# Nanobody mutations against a DUF2577 domain-containing protein

The target is a DUF2577 domain-containing protein from Eubacteriales Family XIII. Incertae Sedis.

Target sequence: MAYETDLAKEFKKRDNEKPIGNIVGRVVAGLPDIKVSILDDNVILGKDKLYCCNSLLSHDKQASIRLTASTDTQQEHSHSININTDCSLTFSIGLNIGDLVLLQHSSDGTKWFIVDKITKL

Starting nanobody, numbered sequentially along the chain: QVQLVESGGGLVQAGGSLRLSCGASGTGYTLNNMGWYRQASGKQRELVASITKYGGTEYADSVKGRFTISRDNAKNTVYLQMNSLKPEDTAVYYCKAERWRGPDTNEYWGQGTQVTVSS

Predicted structure:
């Protein structure tokens, strides 16, 4: 009795939920005070409601570079160049005005996640 | 048909100021983004500044702190206040406007106005 009733409530709840869909947004102000327009400018999302995948933010990564090359042979001589060094790579990535972004929202609609930048083909 | 008309270019001595204006006509809607690009002789066109109808701005690093972009949404008019001008600011300045419709972008360009900064 109670278990069957609880299951029926869950099915009705799921029947009334809107389908989860991706929403296309447009960046109308860049970081740090990011703003994204959705629904043809009917809704403007500010940074208080937005999350962004880290890959879309500028960041540094540590890397090792290994490079092997040789000079051209001249007069029966050539020389090897071997580089093996640690370095820092800076990824200069940003959300620029006019960029299209793919957005998802939380189930309660209070949080929005910038998943990736997109381009219309 | 959207048309962009620039004004305010000219010759100015280094350290001087100019104010560019660009008005849009032929539209019944507020343009989503308006701004200025410049092209010096022998160089590629580059962004100088842009501003959305929501007030979001972008500036080239070379002009930050010297140039200020603003707009009047009701008039579909964008302004560029250029202070502390340098000879390297010499270029043809183009007004650009965009209308955004969902994922689609329509771009409009002015004919350009010459800015020349003498030493």
């Amino acid at each position: 009795m109670a278990y069957e009733t609880d299951l029926a409530k869950e099915f009705k709840k799921r029947d009334n939920e809107k389908p989860i869909g991706n929403i296309v947004g447009r960046v109308v102000a860049g970081l740090p005070d990011i703003k994204v327009s959705i629904l043809d400018d009917n809704v403007i999302l500010g940074k208080d409601k937005l999350y962004c995948c880290n890959s879309l933010l500028s960041h540094d990564k540590q890397a090792s570079i290994r490079l092997t090359a040789s000079t051209d042979t001249q007069q029966e001589h050539s020389h090897s160049i071997n580089i093996n060094t640690d370095c820092s790579l800076t990824f200069s990535i940003g959300l620029n005005i006019g960029d299209l972004v793919l957005l998802q929202h939380s189930s309660d609609g209070t949080k929005w996640f910038i998943v990736d930048k997109i381009t219309k083909l | 048909q959207v048309q962009l008309v620039e004004s305010g270019g000219g010759l100015v001595q280094a350290g001087g100021s100019l104010r560019l204006s660009c008005g849009a006509s032929g539209t019944g809607y507020t343009l989503n983004n308006m701004g200025w690009y410049r092209q010096a002789s022998g160089k590629q066109r580059e962004l100088v500044a842009s501003i959305t109808k929501y007030g979001g701005t972008e500036y080239a690093d070379s002009v930050k702190g010297r140039f200020t972009i603003s707009r009047d949404n009701a008039k579909n008019t964008v302004y560029l206040q250029m202070n502390s001008l340098k000879p390297e600011d010499t270029a043809v300045y183009y007004c650009k406007a965009e209308r955004w419709r969902g994922p689609d972008t329509n771009e409009y360009w002015g004919q350009g106005t010459q800015v020349t900064v003498s030493s």

Every structure and binding outcome here comes from prediction, and none from experiment.

## p.Lys53Arg and p.Asp104Trp

This variant is a poorer predicted binder than the starting design, which remains the current lead. Originally, CDR2's Lys53 forms a salt bridge with target Asp41, and CDR3's Asp104 forms one with target Lys120. Arginine keeps its charge, whereas tryptophan trades charge for bulk. The variant cannot be placed reliably, so the cause stays open.

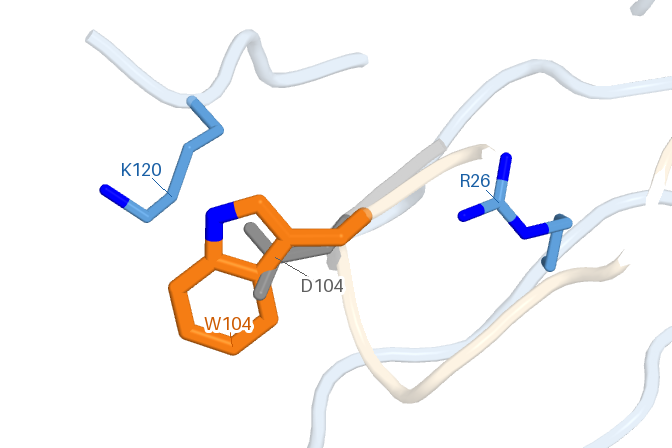
The p.Asp104Trp site with target Arg26 and Lys120, showing the old side chain in gray, the new in orange and the target's residues in blue. Dashes in these pictures mark polar contacts in a single prediction; only those that persist from model to model count as bonds in the text.

## p.Tyr54Trp and p.Gly56Phe

Computed binding goes up, and both CDR2 mutations enter the current lead. Trp54 keeps tyrosine's packing against target Val28, Asp41 and Ile44, without its hydrogen bond to Asp41. Where glycine only grazed the surface, Phe56 rests on target Val28, Ala29 and Lys35.

The binder also loses Lys53's salt bridge and Thr52's hydrogen bond to the target Val28 backbone. Covering more nonpolar surface on these target strands plausibly outweighs those losses.

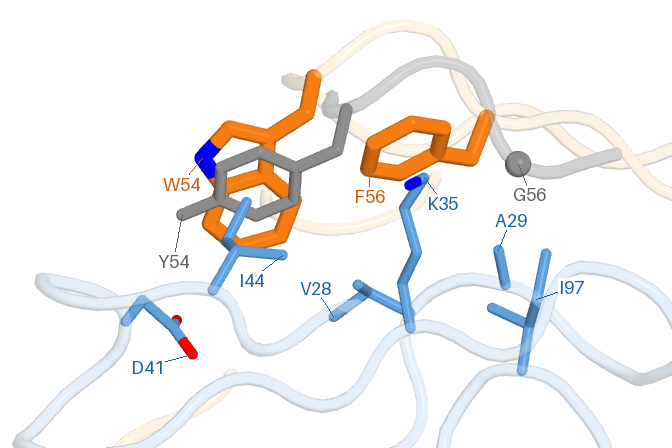
The p.Tyr54Trp and p.Gly56Phe sites with target Val28, Ala29, Lys35, Asp41 and Ile44.

## p.Asn33Leu, p.Ser50Tyr, p.Trp54Tyr and p.Phe56Trp

The predicted effect is negative. In the binder, Leu33 of CDR1 settles against target Ile97, Trp56 reaches target Ile44, and Tyr54 and Lys53 regain polar contacts with target Asp41. However, Tyr50 finds no stable partner, Tyr54 leaves target Val28, and Trp100 leaves target Ile97. The lost packing may matter more than the gains.

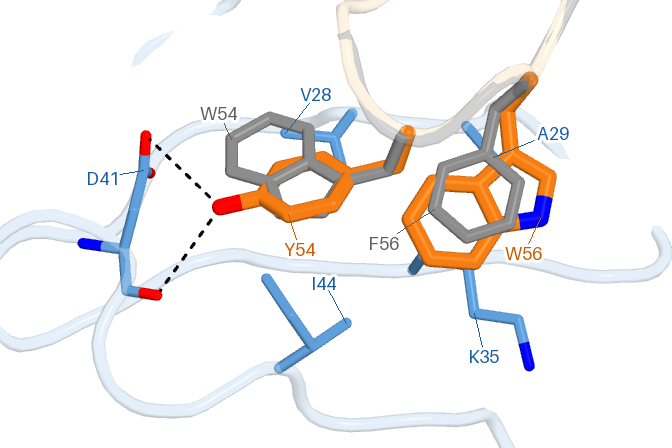
The p.Phe56Trp and p.Trp54Tyr sites with target Val28, Asp41 and Ile44.

## p.Ser50Leu, p.Pro103Tyr, p.Asp104Leu and p.Thr105Glu

Computed binding goes down. Leu50 packs against target Ile97, while in CDR3, Tyr103 meets target Val24 and Glu105 turns a hydrogen bond with target Arg26 into a salt bridge. Leu104 gives up the salt bridge to target Lys120. The contacts do not clearly explain the decline, though removing proline may loosen the loop.

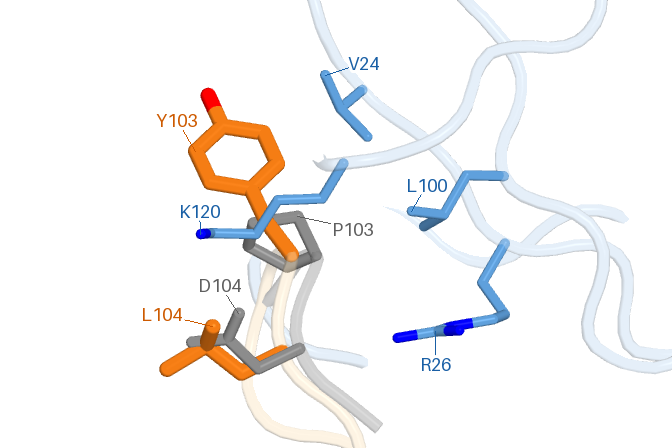
The p.Asp104Leu and p.Pro103Tyr sites with target Val24, Arg26 and Lys120.

## p.Ser50Pro, p.Thr52Val and p.Glu107Pro

The result is a much poorer predicted binder, with no dependable pose. In the current lead, Ser50 brushes target Ile97, Thr52 lies against target Val28 and Ile97, and CDR3's Glu107 has no lasting contact. Proline restricts the backbone and removes its amide hydrogen, so either new proline could disturb the nanobody's shape.

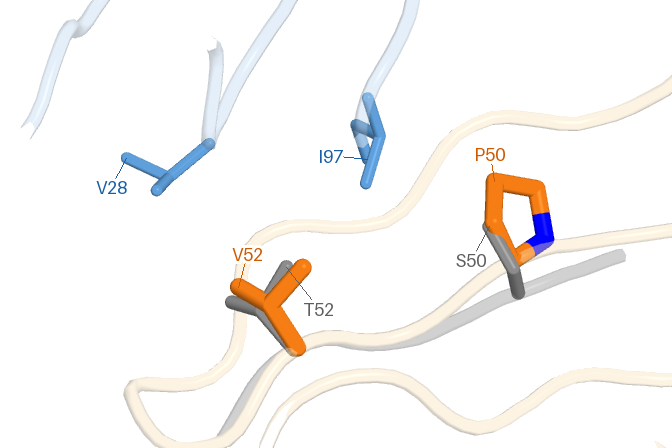
The p.Thr52Val and p.Ser50Pro sites, overlaid on the lead's pose, with target Val28 and Ile97.

## p.Thr30Ile, p.Trp54Tyr and p.Phe56Gly

Here the predicted effect is negative. Ile30 in CDR1 has no steady target contact, like the threonine it replaces. Restoring the original CDR2 recovers Thr52's hydrogen bond and Lys53's salt bridge, but sacrifices Phe56's packing on target Val28, Ala29 and Lys35. This supports the idea that aromatic coverage is worth more here.

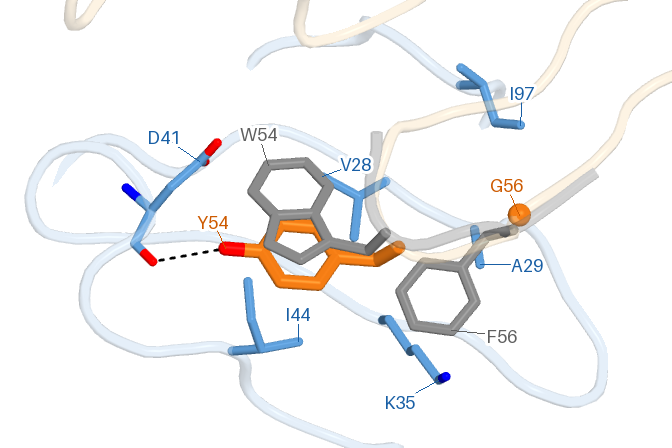
The p.Trp54Tyr and p.Phe56Gly sites with target Val28, Ala29, Lys35, Asp41 and Ile44.

## p.Trp54Tyr, p.Pro103Leu and p.Thr105Ala

This combination is a poorer predicted binder. Tyr54 no longer packs against target Asp41, Ala105 cannot hydrogen-bond to target Arg26, and the binder's Gly102 loses its backbone bond to target Asp40. Leu103's packing on target Val24 and Leu100, and Lys53's recovered salt bridge, apparently do not compensate.

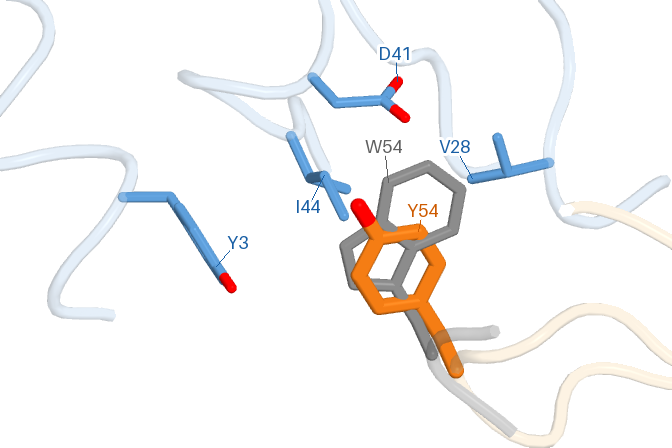
The p.Trp54Tyr site with target Val28, Asp41 and Ile44.

## p.Asn33Leu, p.Trp54Tyr, p.Phe56Ala and p.Thr105Ala

Computed binding goes down sharply, and no trustworthy pose emerges. The variant shrinks both CDR2 aromatics that covered target Val28 and removes the Thr105 hydroxyl that engaged target Arg26. Weakening both patches together is a plausible explanation.

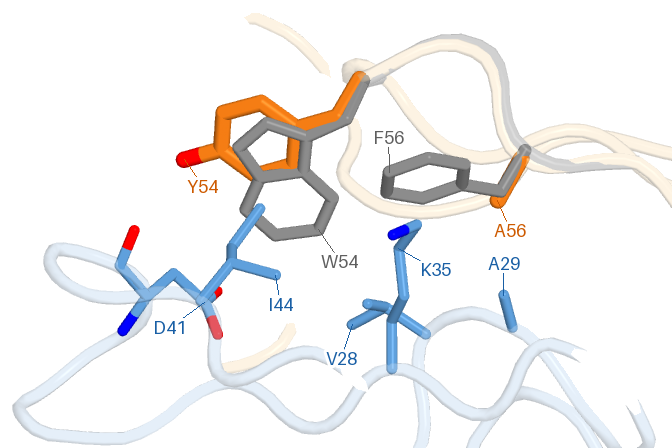
The p.Phe56Ala and p.Trp54Tyr sites, overlaid on the lead's pose, with target Val28, Ala29 and Ile44.

## p.Asn33Lys, p.Phe56Trp, p.Glu58Phe and p.Gly102Tyr

The predicted effect is strongly negative, leaving the pose uncertain. In the current lead, Gly102 bonds through its backbone to target Arg26 and Asp40, and adding a side chain could disrupt that geometry. The charge at binder position 33 and ring at 58, both near target Ile97, are also suspects, as is the larger Trp56.

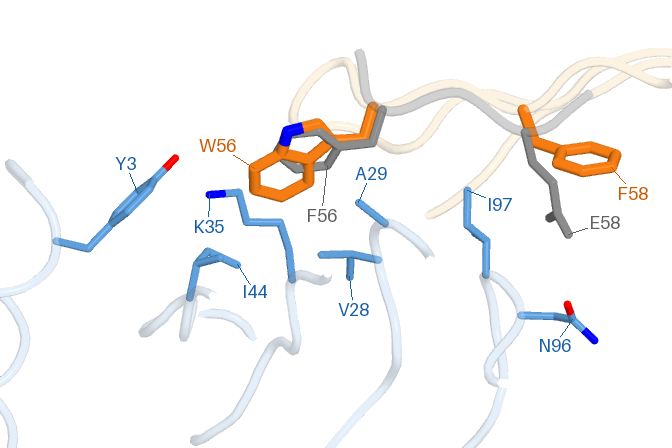
The p.Phe56Trp and p.Glu58Phe sites with target Val28, Lys35, Asn96 and Ile97.

## p.Thr52Val and p.Asp104Ile

Computed binding is essentially unchanged, so the current lead stays. Valine resembles threonine in shape and preserves packing on target Val28 and Ile97. Ile104 loses contact with target Lys120 but keeps its backbone bond to target Arg26, suggesting that the salt bridge is dispensable.

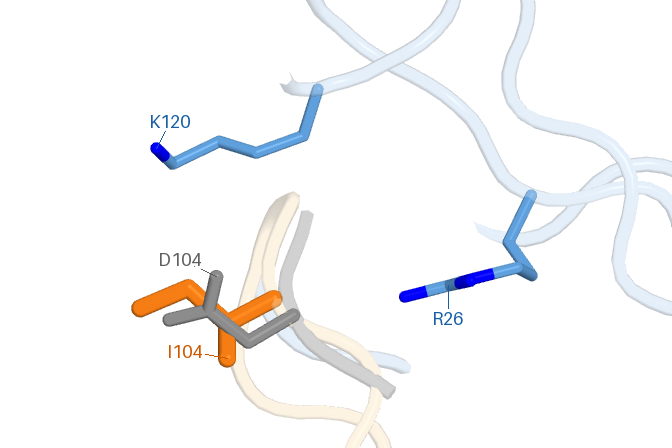
The p.Asp104Ile site with target Arg26 and Lys120.

## p.Thr52Val and p.Asn106Asp

The predicted effect is about neutral, and neither mutation is kept. Val52 again packs as threonine did, and CDR3 position 106 has no steady target contact before or after. Gly102 loses its backbone bond to target Asp40 at little apparent cost.

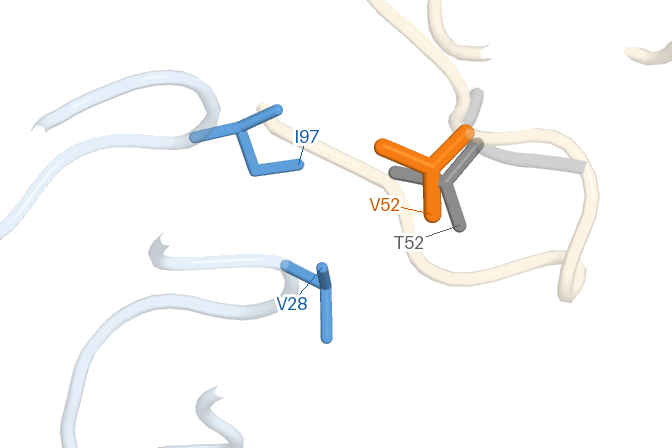
The p.Thr52Val site with target Val28 and Ile97.

## p.Asn33Leu, p.Ser50Pro, p.Thr52Val and p.Asp104Ile

This variant is a better predicted binder and becomes the current lead. Pro50 packs against target Ile97, which serine only brushed, while Val52 and Trp100 lose that contact and Leu33 remains marginal. Ile104 keeps the backbone bond to target Arg26 and lies against target Lys120 without a salt bridge.

Since Val52 and Ile104 together were neutral, the gain probably involves Pro50 or Leu33. The tolerance of Pro50 also points to Pro107 as the earlier troublesome proline.

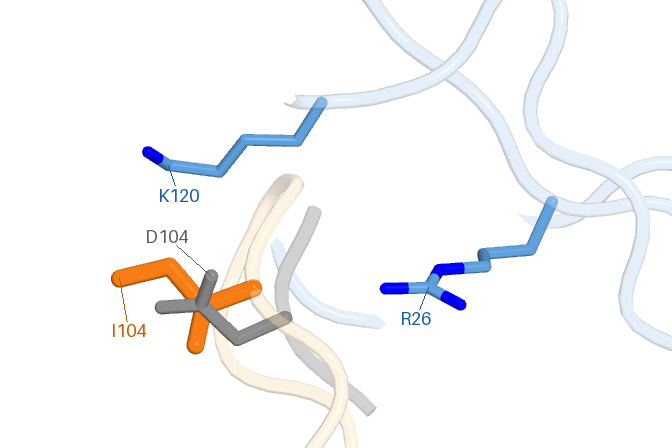
The p.Asp104Ile site with target Arg26 and Lys120.

## p.Pro50Tyr, p.Val52Ile, p.Gly102Ser and p.Ile104Leu

Computed binding goes down steeply, with no reliable placement. Larger residues at binder positions 50 and 52 may crowd target Ile97 and Val28. Serine could also disturb the Gly102 backbone that engages target Arg26, but no mutation can be singled out.

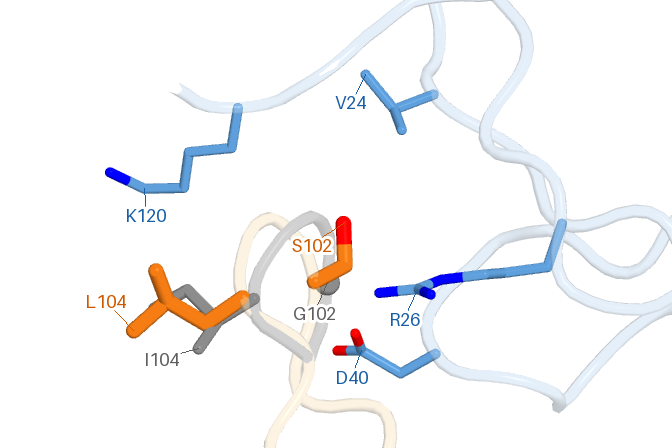
The p.Gly102Ser and p.Ile104Leu sites, overlaid on the lead's pose, with target Arg26, Asp40 and Lys120.

## p.Val52Asp, p.Arg101Phe and p.Ile104Leu

This is a far poorer predicted binder, and its pose is unresolved. Asp52 puts a charge where valine touched target Val28, and shielding that charge from water would be costly. CDR3's Arg101 only skimmed target Asp40, although its replacement, or Leu104, could also contribute.

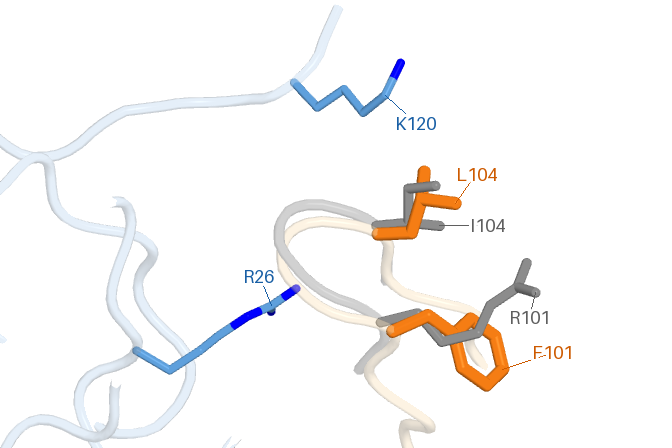
The p.Ile104Leu and p.Arg101Phe sites, overlaid on the lead's pose, with target Arg26 and Lys120.

## p.Val52Arg, p.Glu58Gln and p.Gly102Arg

The predicted effect is strongly negative, without a credible pose. Arg52 brings a long, charged side chain toward target Val28, and Arg102 replaces glycine beside the similarly positive target Arg26. Either seems more disruptive than Gln58, which resembles the glutamate that lay against target Ile97.

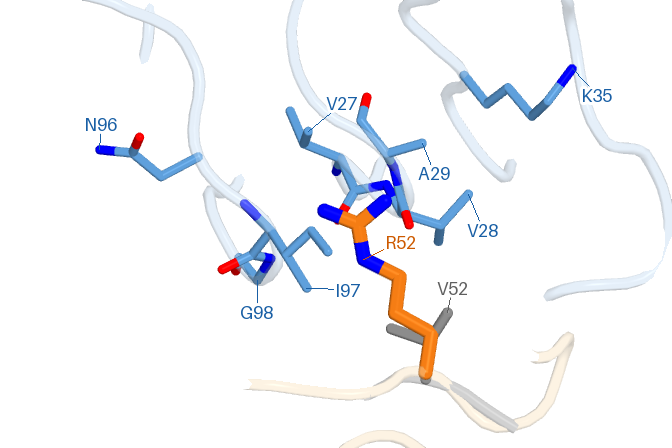
The p.Val52Arg site, overlaid on the lead's pose, with target Val28, Ala29 and Ile97.

## p.Tyr29Phe, p.Thr30Ile and p.Asn106Asp

Computed binding goes up, and all three mutations join the current lead. None of these positions contacts the target steadily, before or after. Elsewhere, the binder's Lys53 gains packing, a salt bridge and a hydrogen bond to the backbone, all at target Asp41. The CDR1 changes may indirectly reposition CDR2, though the contacts do not show how.

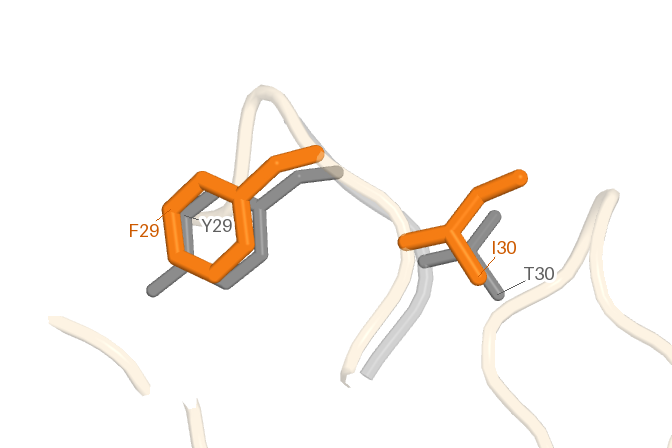
The p.Tyr29Phe and p.Thr30Ile sites, with no target residue close enough to draw.

## The resulting design

The best design overall is this last variant, a far better predicted binder than the start, with an interface modelled at moderate confidence. It carries p.Tyr29Phe, p.Thr30Ile, p.Asn33Leu, p.Ser50Pro, p.Thr52Val, p.Tyr54Trp, p.Gly56Phe, p.Asp104Ile and p.Asn106Asp.

Final sequence: QVQLVESGGGLVQAGGSLRLSCGASGTGFILNLMGWYRQASGKQRELVAPIVKWGFTEYADSVKGRFTISRDNAKNTVYLQMNSLKPEDTAVYYCKAERWRGPITDEYWGQGTQVTVSS

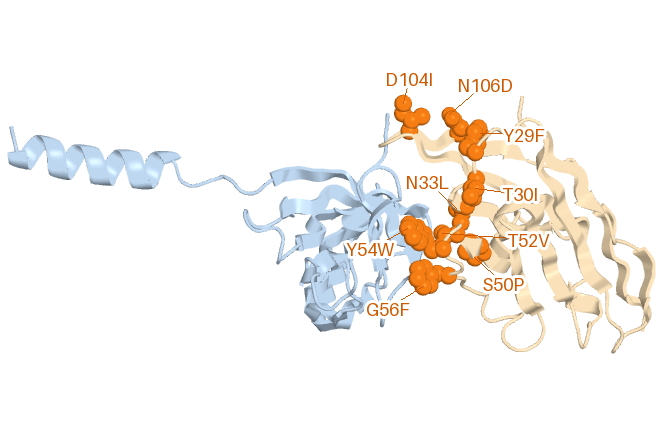
The final complex, with the target pale blue, the binder pale orange and side chains differing from the start as orange spheres.

## What this target wants from a binder

The predictions favor aromatic coverage around target Val28, Ala29 and Ile44, supplied by the binder's Trp54 and Phe56, with Trp100 also lying across target Val28 and Arg26. Compact, uncharged binder residues at 50 and 52 suit target Ile97 and Val28.

Polar contacts center on target Asp41, met by the binder's Asn32, Lys53 and Trp54, and on target Arg26, met by the Thr105 side chain and the backbones of Gly102 and Ile104. A salt bridge to target Lys120 appears optional.

The predictions disfavor charge at binder position 52, tyrosine at 50, shrinking Trp54 or Phe56, and replacing Gly102, Pro103 or Thr105. Each was tested only alongside other mutations, so these cautions remain inferences.